Student: The target is a globin from Thioalkalivibrio: MKRTLQPLCDKIGHERIKAVIHAFYGKLRSDAQLGHFFAHIEDFSSHEARISDFWYTAMGGRLEHPPQVDMVGKHFPLGIQDADIDRWLEHFRATTAEHLEPGLAEQWVFMAEGIAGRLRQIVVHHQLR

The starting nanobody, numbered sequentially along its chain: QVQLQESGGGLVQAGGSLTLSCAVSGLTSSIKGMGWFRQAPGKEREFVAAIFSIGDITYYTDSVKGRFTISRDNAKNTVFLQMNSLKPEDTAVYYCAARDYNDLLAYNNEEEYDYWGQGTQVTVSS

Modelled complex:
Amino acid sequence: MKRTLQPLCDKIGHERIKAVIHAFYGKLRSDAQLGHFFAHIEDFSSHEARISDFWYTAMGGRLEHPPQVDMVGKHFPLGIQDADIDRWLEHFRATTAEHLEPGLAEQWVFMAEGIAGRLRQIVVHHQLR
Amino acid sequence: QVQLQESGGGLVQAGGSLTLSCAVSGLTSSIKGMGWFRQAPGKEREFVAAIFSIGDITYYTDSVKGRFTISRDNAKNTVFLQMNSLKPEDTAVYYCAARDYNDLLAYNNEEEYDYWGQGTQVTVSS
């Protein structure tokens, strides 16, 4: 199996990924526009762990029990809009910039923009896979 | 271990459409990403499109954005490349490729793809 010499998951490290995700969810939960999307979550620690593992694997990481996270499909029934996705990305950019070197933050933001683009496609165009 | 077989290539007039298919067999559960590459005569092979199992996230080279769509059918272990608004410069042998991990930043690096098909010819006439 060929891999890059050092994938992003190793450059950032699993522990820093967890820290960024925790801080990011803190911003989301307290945001007047976005907070209501998270009102149904009772165990944020478990939720954040699944999201952190998702990002770790998206960055080339390997886990014994990879997460089953549908980052795109679950948001369509909740009425998420382009403006909500924009606000979500604003928090993501701010949080990564606060915790990571600019080059690493930029790479993670690039990946997040890919997910956001897919989500906009589903919300705006009502397309199913 | 993993075998890839392309189909759907052919001759088409400029402005036309083709759908390429890539059938995947063998240890298909290990595949986390699929890509299409193409090689025109006398040129190096270049990235066209990729799709990853994580989030079904897709990437395209700039020259095909808005015209080509990569998709997959997990039930049939098949990946598709829908090519619309074809141009003579799209003429090439198209290769399907597969990899066994999700590294979204390495989406266009052919060295990161471990399995390759034999290629299918697409010819776009003016």
């Amino acid at each position: 199996m060929k891999r890059t010499l050092q994938p992003l998951c190793d450059k950032i490290g699993h522990e820093r990924i967890k820290a960024v995700i925790h801080a990011f969810y803190g911003k989301l939960r307290s945001d007047a526009q976005l907070g209501h999307f998270f009102a149904h979550i009772e165990d944020f620690s478990s939720h954040e762990a699944r999201i952190s593992d998702f990002w770790y694997t998206a960055m080339g990481g390997r886990l014994e029990h990879p997460p089953q996270v549908d980052m795109v499909g679950k948001h369509f029934p909740l009425g998420i809009q382009d403006a909500d996705i924009d606000r979500w990305l604003e928090h993501f950019r701010a949080t990564t910039a606060e915790h990571l070197e600019p080059g690493l933050a930029e790479q993670w933001v690039f990946m997040a923009e890919g997910i956001a683009g897919r989500l906009r496609q589903i919300v705006v165009h009502h397309q199913l896979r | 271990q993993v075998q890839l077989q392309e189909s759907g290539g052919g001759l088409v007039q400029a402005g036309g459409s083709l759908t390429l298919s890539c059938a995947v067999s063998g240890l298909t559960s290990s595949i986390k990403g699929m890509g299409w590459f193409r090689q025109a005569p006398g040129k190096e092979r270049e990235f066209v499109a990729a799709i990853f199992s994580i989030g079904d996230i897709t990437y395209y080279t700039d020259s095909v954005k808005g015209r080509f769509t990569i998709s997959r059918d997990n039930a049939k272990n098949t990946v598709f490349l829908q090519m619309n608004s074809l141009k003579p410069e799209d003429t090439a042998v198209y290769y399907c490729a597969a990899r066994d991990y999700n590294d979204l930043l390495a989406y266009n690096n052919e060295e990161e793809y471990d399995y390759w098909g034999q290629g299918t010819q697409v010819t776009v006439s003016s």

Tutor: The structures and outcomes here come from a computer model, and however plausible, they remain unmeasured predictions.

Student: What does the first trial, E111D in the binder's CDR3, do?

Tutor: The score is essentially unmoved, so the starting design remains the incumbent. Glutamate and the shorter aspartate carry the same charge, and both only graze target K2.

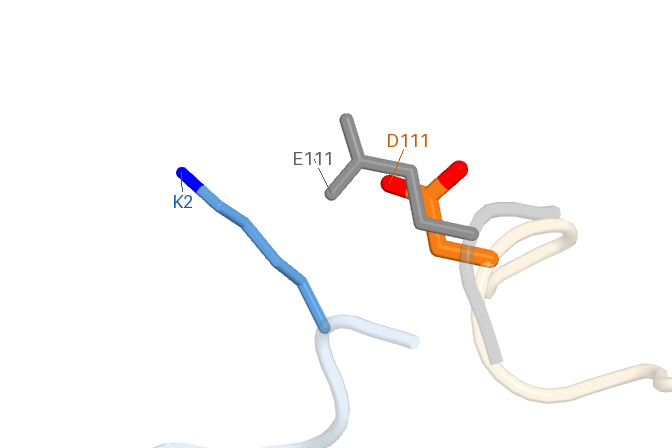
E111D near target K2, with the old side chain gray, the new one orange and target residues blue. Only one of the repeated predictions is pictured each time, with dashes for its possible hydrogen bonds; the description keeps to bonds found in a majority of the models.

Student: What about G55F in CDR2 with L105F in CDR3?

Tutor: The pair is predicted to strengthen binding and becomes the incumbent. Binder G55 hardly reached target V72 and R118, whereas F55 packs against target V69 and I115, with a backbone hydrogen bond to R118. Binder F105 keeps the leucine's contacts with target Q107 and F110 but loses L8 and M111. Covering hydrophobic surface with the ring at 55 is a plausible gain, though neither swap is tested alone.

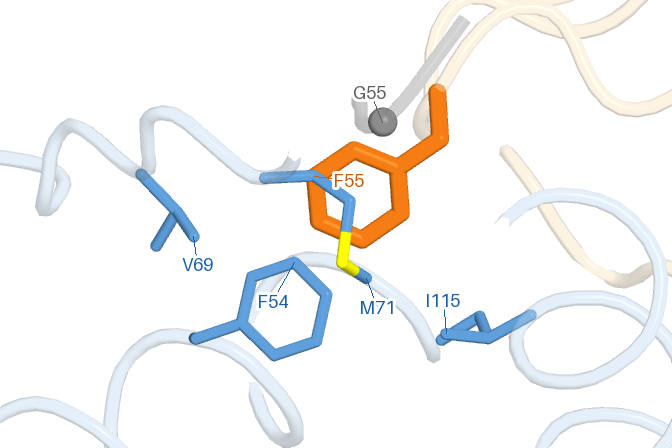
G55F with target F54, V69, M71 and I115.

Student: And L104K+Y107G, both in CDR3?

Tutor: That is predicted to bind far worse, and the model cannot place it reliably. Binder L104 lay against target M111, and Y107 against target F110. Putting a charge on that greasy surface while removing a ring probably undermines the patch.

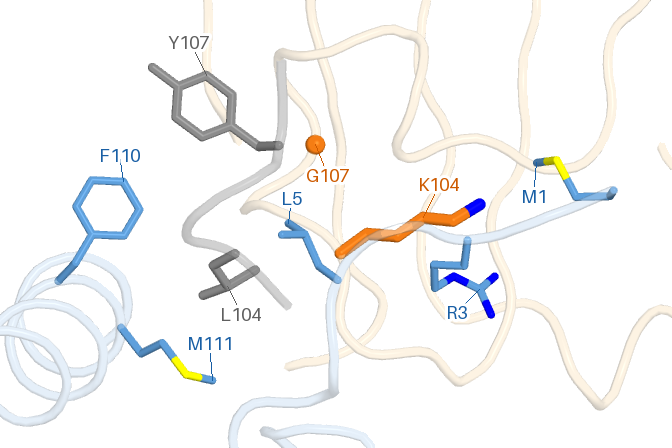
L104K+Y107G laid onto the earlier design's pose, with target M1, R3, L5, F110 and M111.

Student: How does I57L+Y113L fare?

Tutor: The calculation strongly disfavors it, and no dependable pose emerges. Binder I57, in CDR2, rested on target G114, I115 and R118, while Y113, in CDR3, only brushed target M1. Leucine branches differently from isoleucine and may fit less well, but losing the tyrosine could also matter.

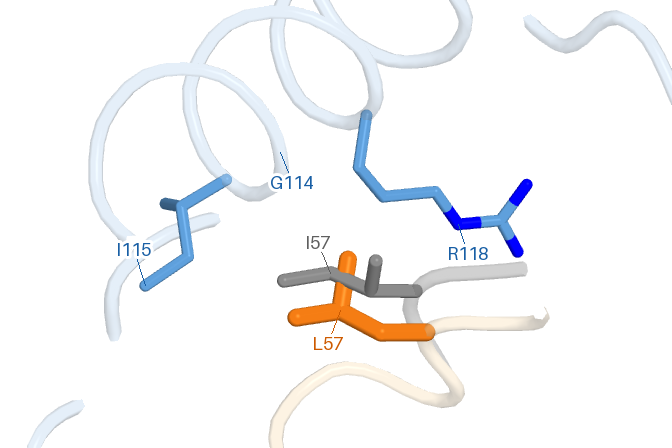
I57L with target G114, I115 and R118.

Student: Suppose E111D returns in CDR3, as D103N+E111D?

Tutor: This is superior by the score, and both swaps are kept. Binder 103 loses its charge and goes from grazing target A58 to grazing L8 as well. Binder 111 trades faint contacts with target M1, K2 and T4 for faint ones with R3 and T4. The earlier neutral result for E111D hints at D103N, but the background differed, and these contacts explain little.

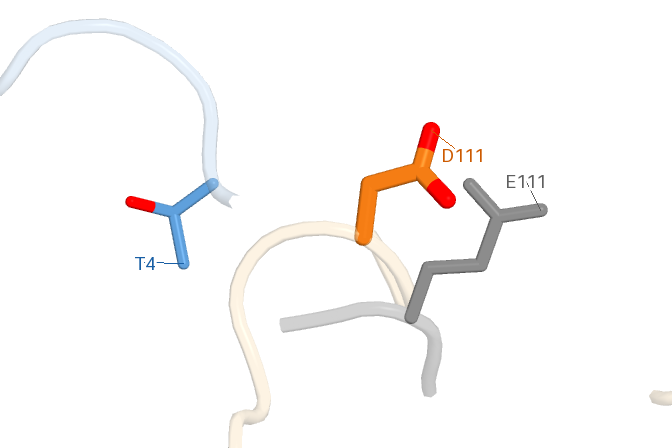
E111D beside target T4.

Student: What does I54L do in CDR2?

Tutor: It is predicted to bind better and joins the incumbent. Both side chains pack on target F54 and I115, but the neighboring binder F55 now also reaches target F54. The new shape may let the loop settle more snugly, even though binder D100 loses its salt bridge to target R62 and binder N102 loses its contact with target A58.

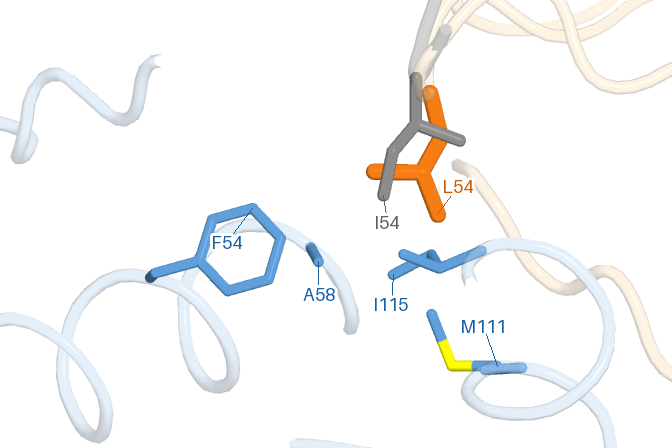
I54L with target F54, A58, M111 and I115.

Student: And Y101L+D114L in CDR3?

Tutor: The calculation favors them, so both carry forward. Binder Y101 only skimmed target T4, L5 and G60, while L101 packs against target R3 and P7. Binder 114 moves from target K2 to M1. Leucine suits the nonpolar surfaces of proline and methionine, though this trial cannot divide the credit.

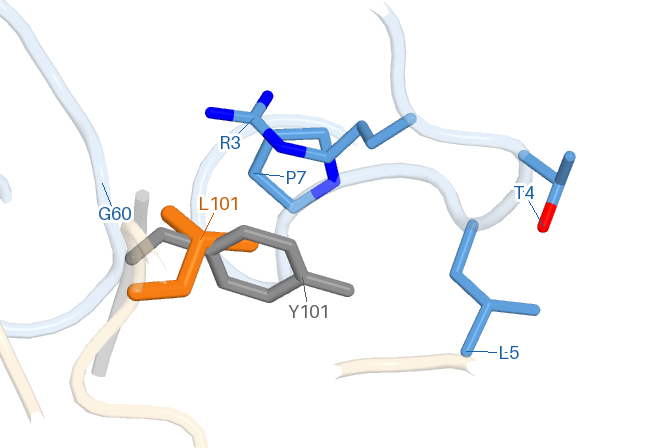
Y101L with target R3, T4, L5, P7 and G60.

Student: What happens with I57W+Y59W in CDR2?

Tutor: They are predicted to weaken binding sharply, leaving no trustworthy pose. Binder I57 sat against target G114, I115 and R118, and binder Y59 against target F110. Two tryptophans may be too bulky so close to the target's helix.

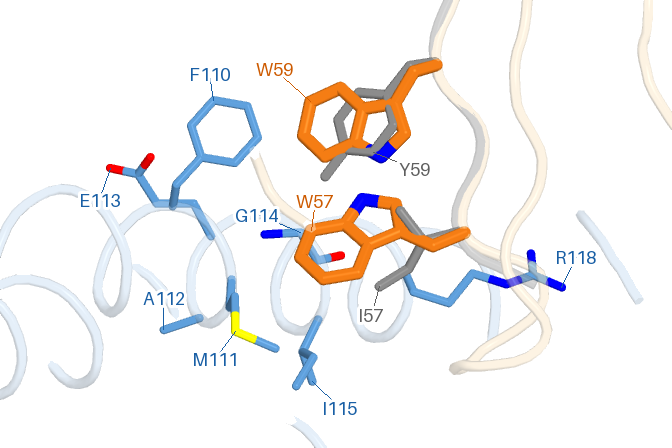
I57W+Y59W laid onto the earlier design's pose, with target F110, M111, A112, E113, G114, I115 and R118.

Student: What about I57R with Y115I, at the end of CDR3?

Tutor: That is far inferior by the score, and the binder docks differently. R57 lies on target F110, abandoning the isoleucine's partners, while binder 115 grazes target L5 instead of M1. A long, positive side chain seems ill suited beside target I115 and R118, but either swap could drive the move.

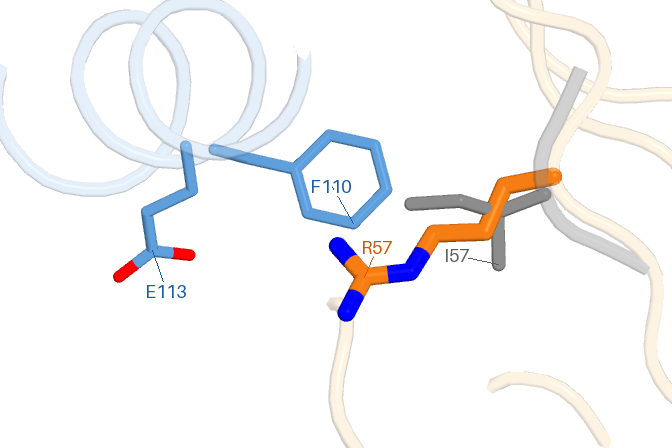
I57R with target F110 and E113, the old binder laid onto the new pose.

Student: And F105R+E112A in CDR3?

Tutor: This variant is predicted to bind much worse, and its placement is uncertain. Binder F105 packed on target Q107 and F110, and binder E112 on target L5. Arginine brings charge where a nonpolar ring lay, and alanine shortens the other side chain, so both contacts may suffer.

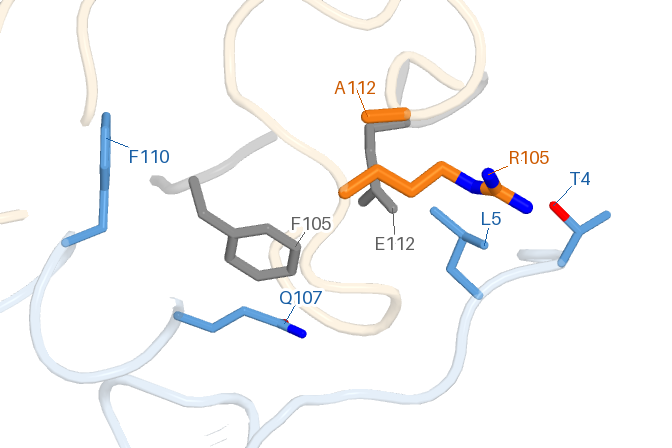
F105R+E112A laid onto the earlier design's pose, with target T4, L5, Q107 and F110.

Student: How does D100W+L104F do in the same loop?

Tutor: It is disfavored by the calculation. Binder D100 had a salt bridge to target R3 in the incumbent, but tryptophan finds no lasting partner. Binder F104 keeps the leucine's contacts with target F110 and M111. Elsewhere, binder L54, L101 and L114 let go of target I115, R3 and M1, respectively. The lost charge pair or the added bulk could be responsible.

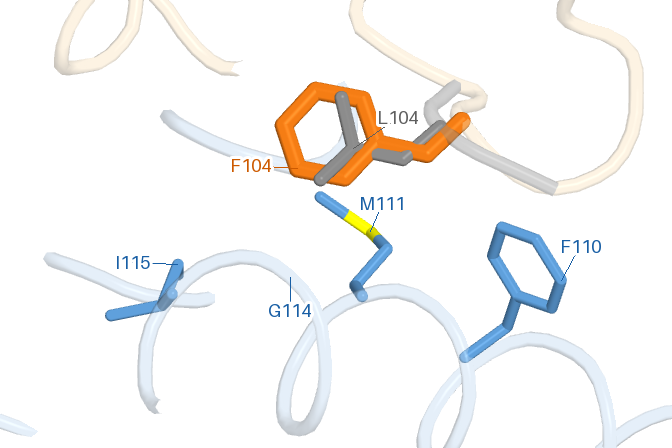
L104F with target F110, M111, G114 and I115.

Student: What if L101Y restores the original tyrosine?

Tutor: The reversal is predicted to weaken binding, which shows that leucine contributes here in its own right. Tyrosine keeps target R3 and P7 and even adds G60, so the contacts alone don't explain the drop. Leucine may simply fit better.

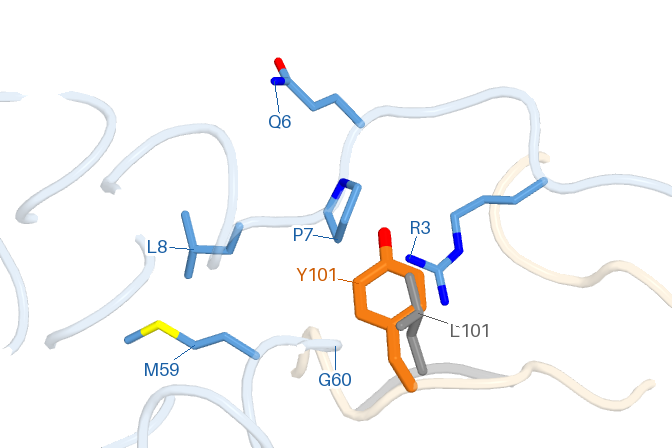
L101Y with target R3, Q6, P7, L8, M59 and G60.

Student: And Y115P?

Tutor: The calculation sees little difference, and the incumbent stays. Binder Y115 only brushed target M1. Proline makes no stable contact, and binder L114 loses M1 too, so touching that residue appears to matter little.

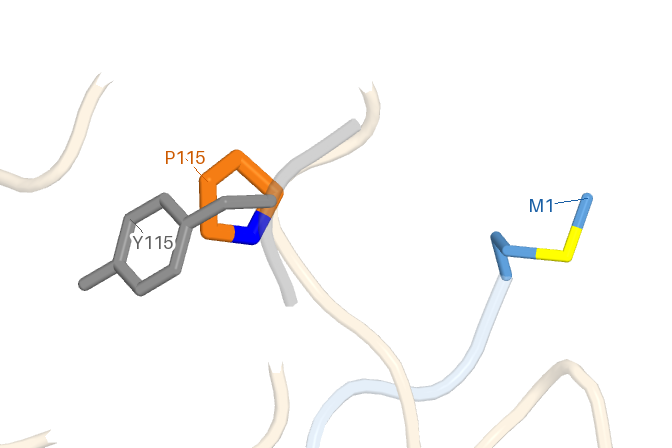
Y115P near target M1.

Student: What does D56I in CDR2 do together with Y107E?

Tutor: By the score it is much inferior, with no reliable pose. Binder D56 lay at the fringe of target R118 and R129, where negative charge may help. Y107E replaces a ring against target F110 with an acid. Both variants lacking binder Y107 fare badly, though each carries another swap.

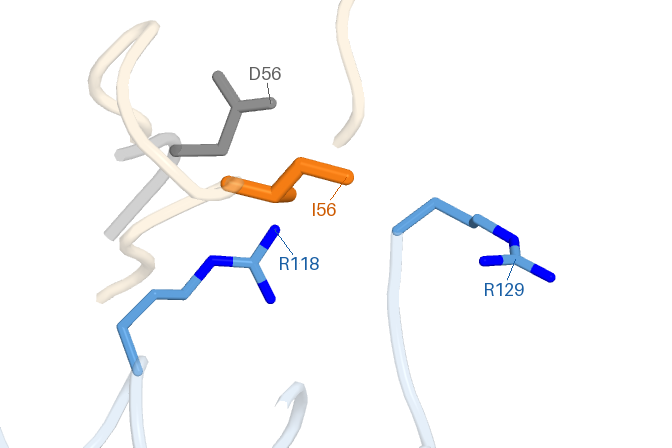
D56I laid onto the earlier design's pose, with target R118 and R129.

Student: And I57L paired with Y115A?

Tutor: The pair is predicted to weaken binding greatly, and the model settles on no convincing pose. Binder Y115 had only its faint contact with target M1, and proline was tolerated there. Suspicion therefore falls on disturbing binder I57's fit against target G114, I115 and R118, though alanine need not behave like proline.

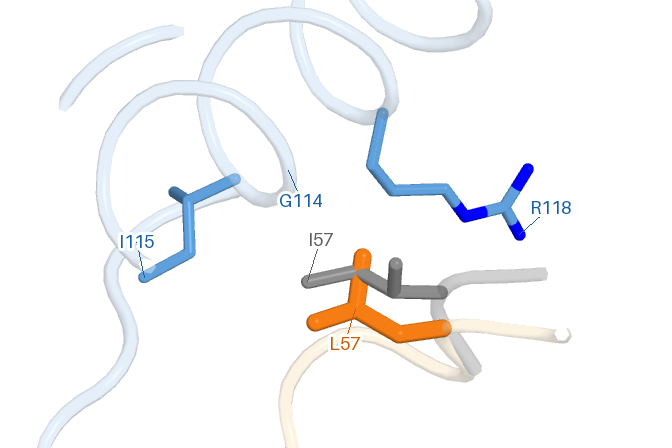
I57L beside target G114, I115 and R118.

Student: What about F55L+I57L, both in CDR2?

Tutor: It is predicted to bind worse. Binder L55 keeps target I115 and the backbone hydrogen bond to R118, and packs on that arginine, but loses the ring's contacts with target F54 and M71. Binder L57 keeps target G114 and R118 but loses I115. Thinner hydrophobic packing probably costs it. A pose survives here, so I57L does not always abolish one.

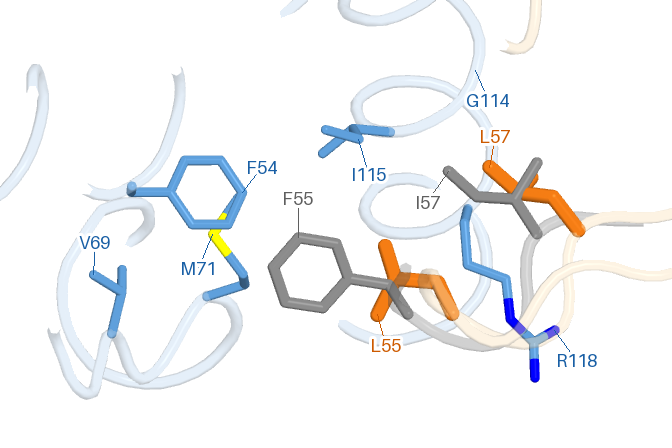
F55L+I57L with target F54, V69, M71, G114, I115 and R118.

Student: How does Y115W fare?

Tutor: It is heavily disfavored by the calculation. Tryptophan gives up the slight contact with target M1, and the pose shifts. Binder D100 loses its salt bridge to target R3, and binder L101 comes off R3 and P7. Since proline was tolerated, the larger ring may be disturbing CDR3 indirectly. That also cautions against blaming binder 57 alone when 115 changes alongside it.

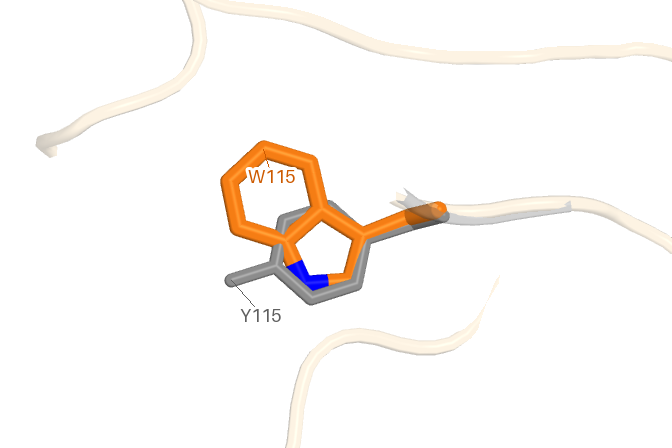
Y115W with the old binder laid onto the new pose and no target residue near enough to draw.

Student: And L101V?

Tutor: Valine is inferior by the score. Binder L101 packed on target R3 and P7, while the shorter side chain holds no consistent contact. With tyrosine also disfavored, this spot seems to suit leucine's particular reach and shape.

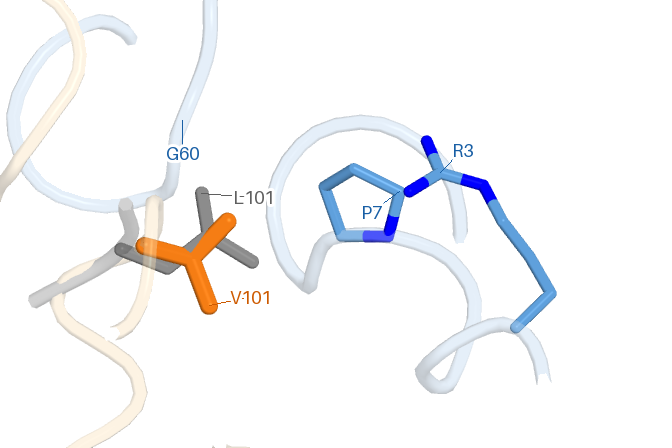
L101V with target R3, P7 and G60.

Student: Which design comes out best overall?

Tutor: The incumbent carrying I54L+G55F+Y101L+D103N+L105F+E111D+D114L is predicted to bind far better than the start, with a confidently modelled interface.

Its sequence is: QVQLQESGGGLVQAGGSLTLSCAVSGLTSSIKGMGWFRQAPGKEREFVAAIFSLFDITYYTDSVKGRFTISRDNAKNTVFLQMNSLKPEDTAVYYCAARDLNNLFAYNNEDEYLYWGQGTQVTVSS

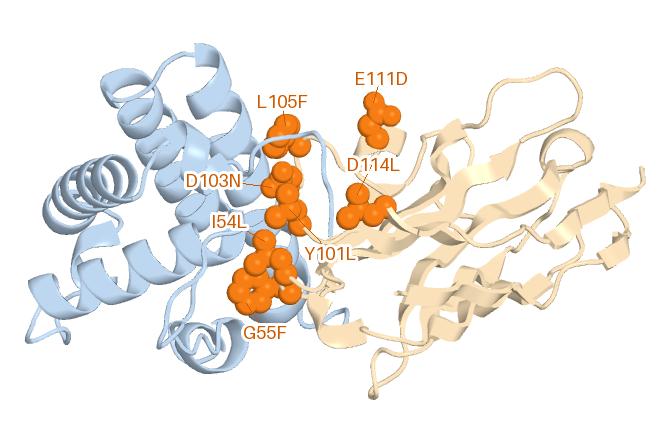
The final complex, with the target pale blue, the binder pale orange and side chains that differ from the start as orange spheres.

Student: So what does this target want from a binder?

Tutor: The predictions favor closely fitted hydrophobic side chains on its helices. In CDR2, that means leucine at binder 54 against target F54 and I115, phenylalanine at 55 reaching target F54, M71 and I115, and isoleucine at 57 against target G114, I115 and R118. Binder Y59, L104, F105 and Y107 gather around target F110, with L104 also on M111 and F105 on Q107, although support for these comes only from paired swaps.

Near the target's N-terminus, they favor an acid at binder 100 to pair with target R3, and leucine over tyrosine or valine at 101 against target R3 and P7. Binder E112 and L114 add contacts with target L5 and M1, of less certain value.

They disfavor variants that put charge on the patch around target F110, replace binder I57, or place tryptophan at binder 115, even though that position scarcely meets the target.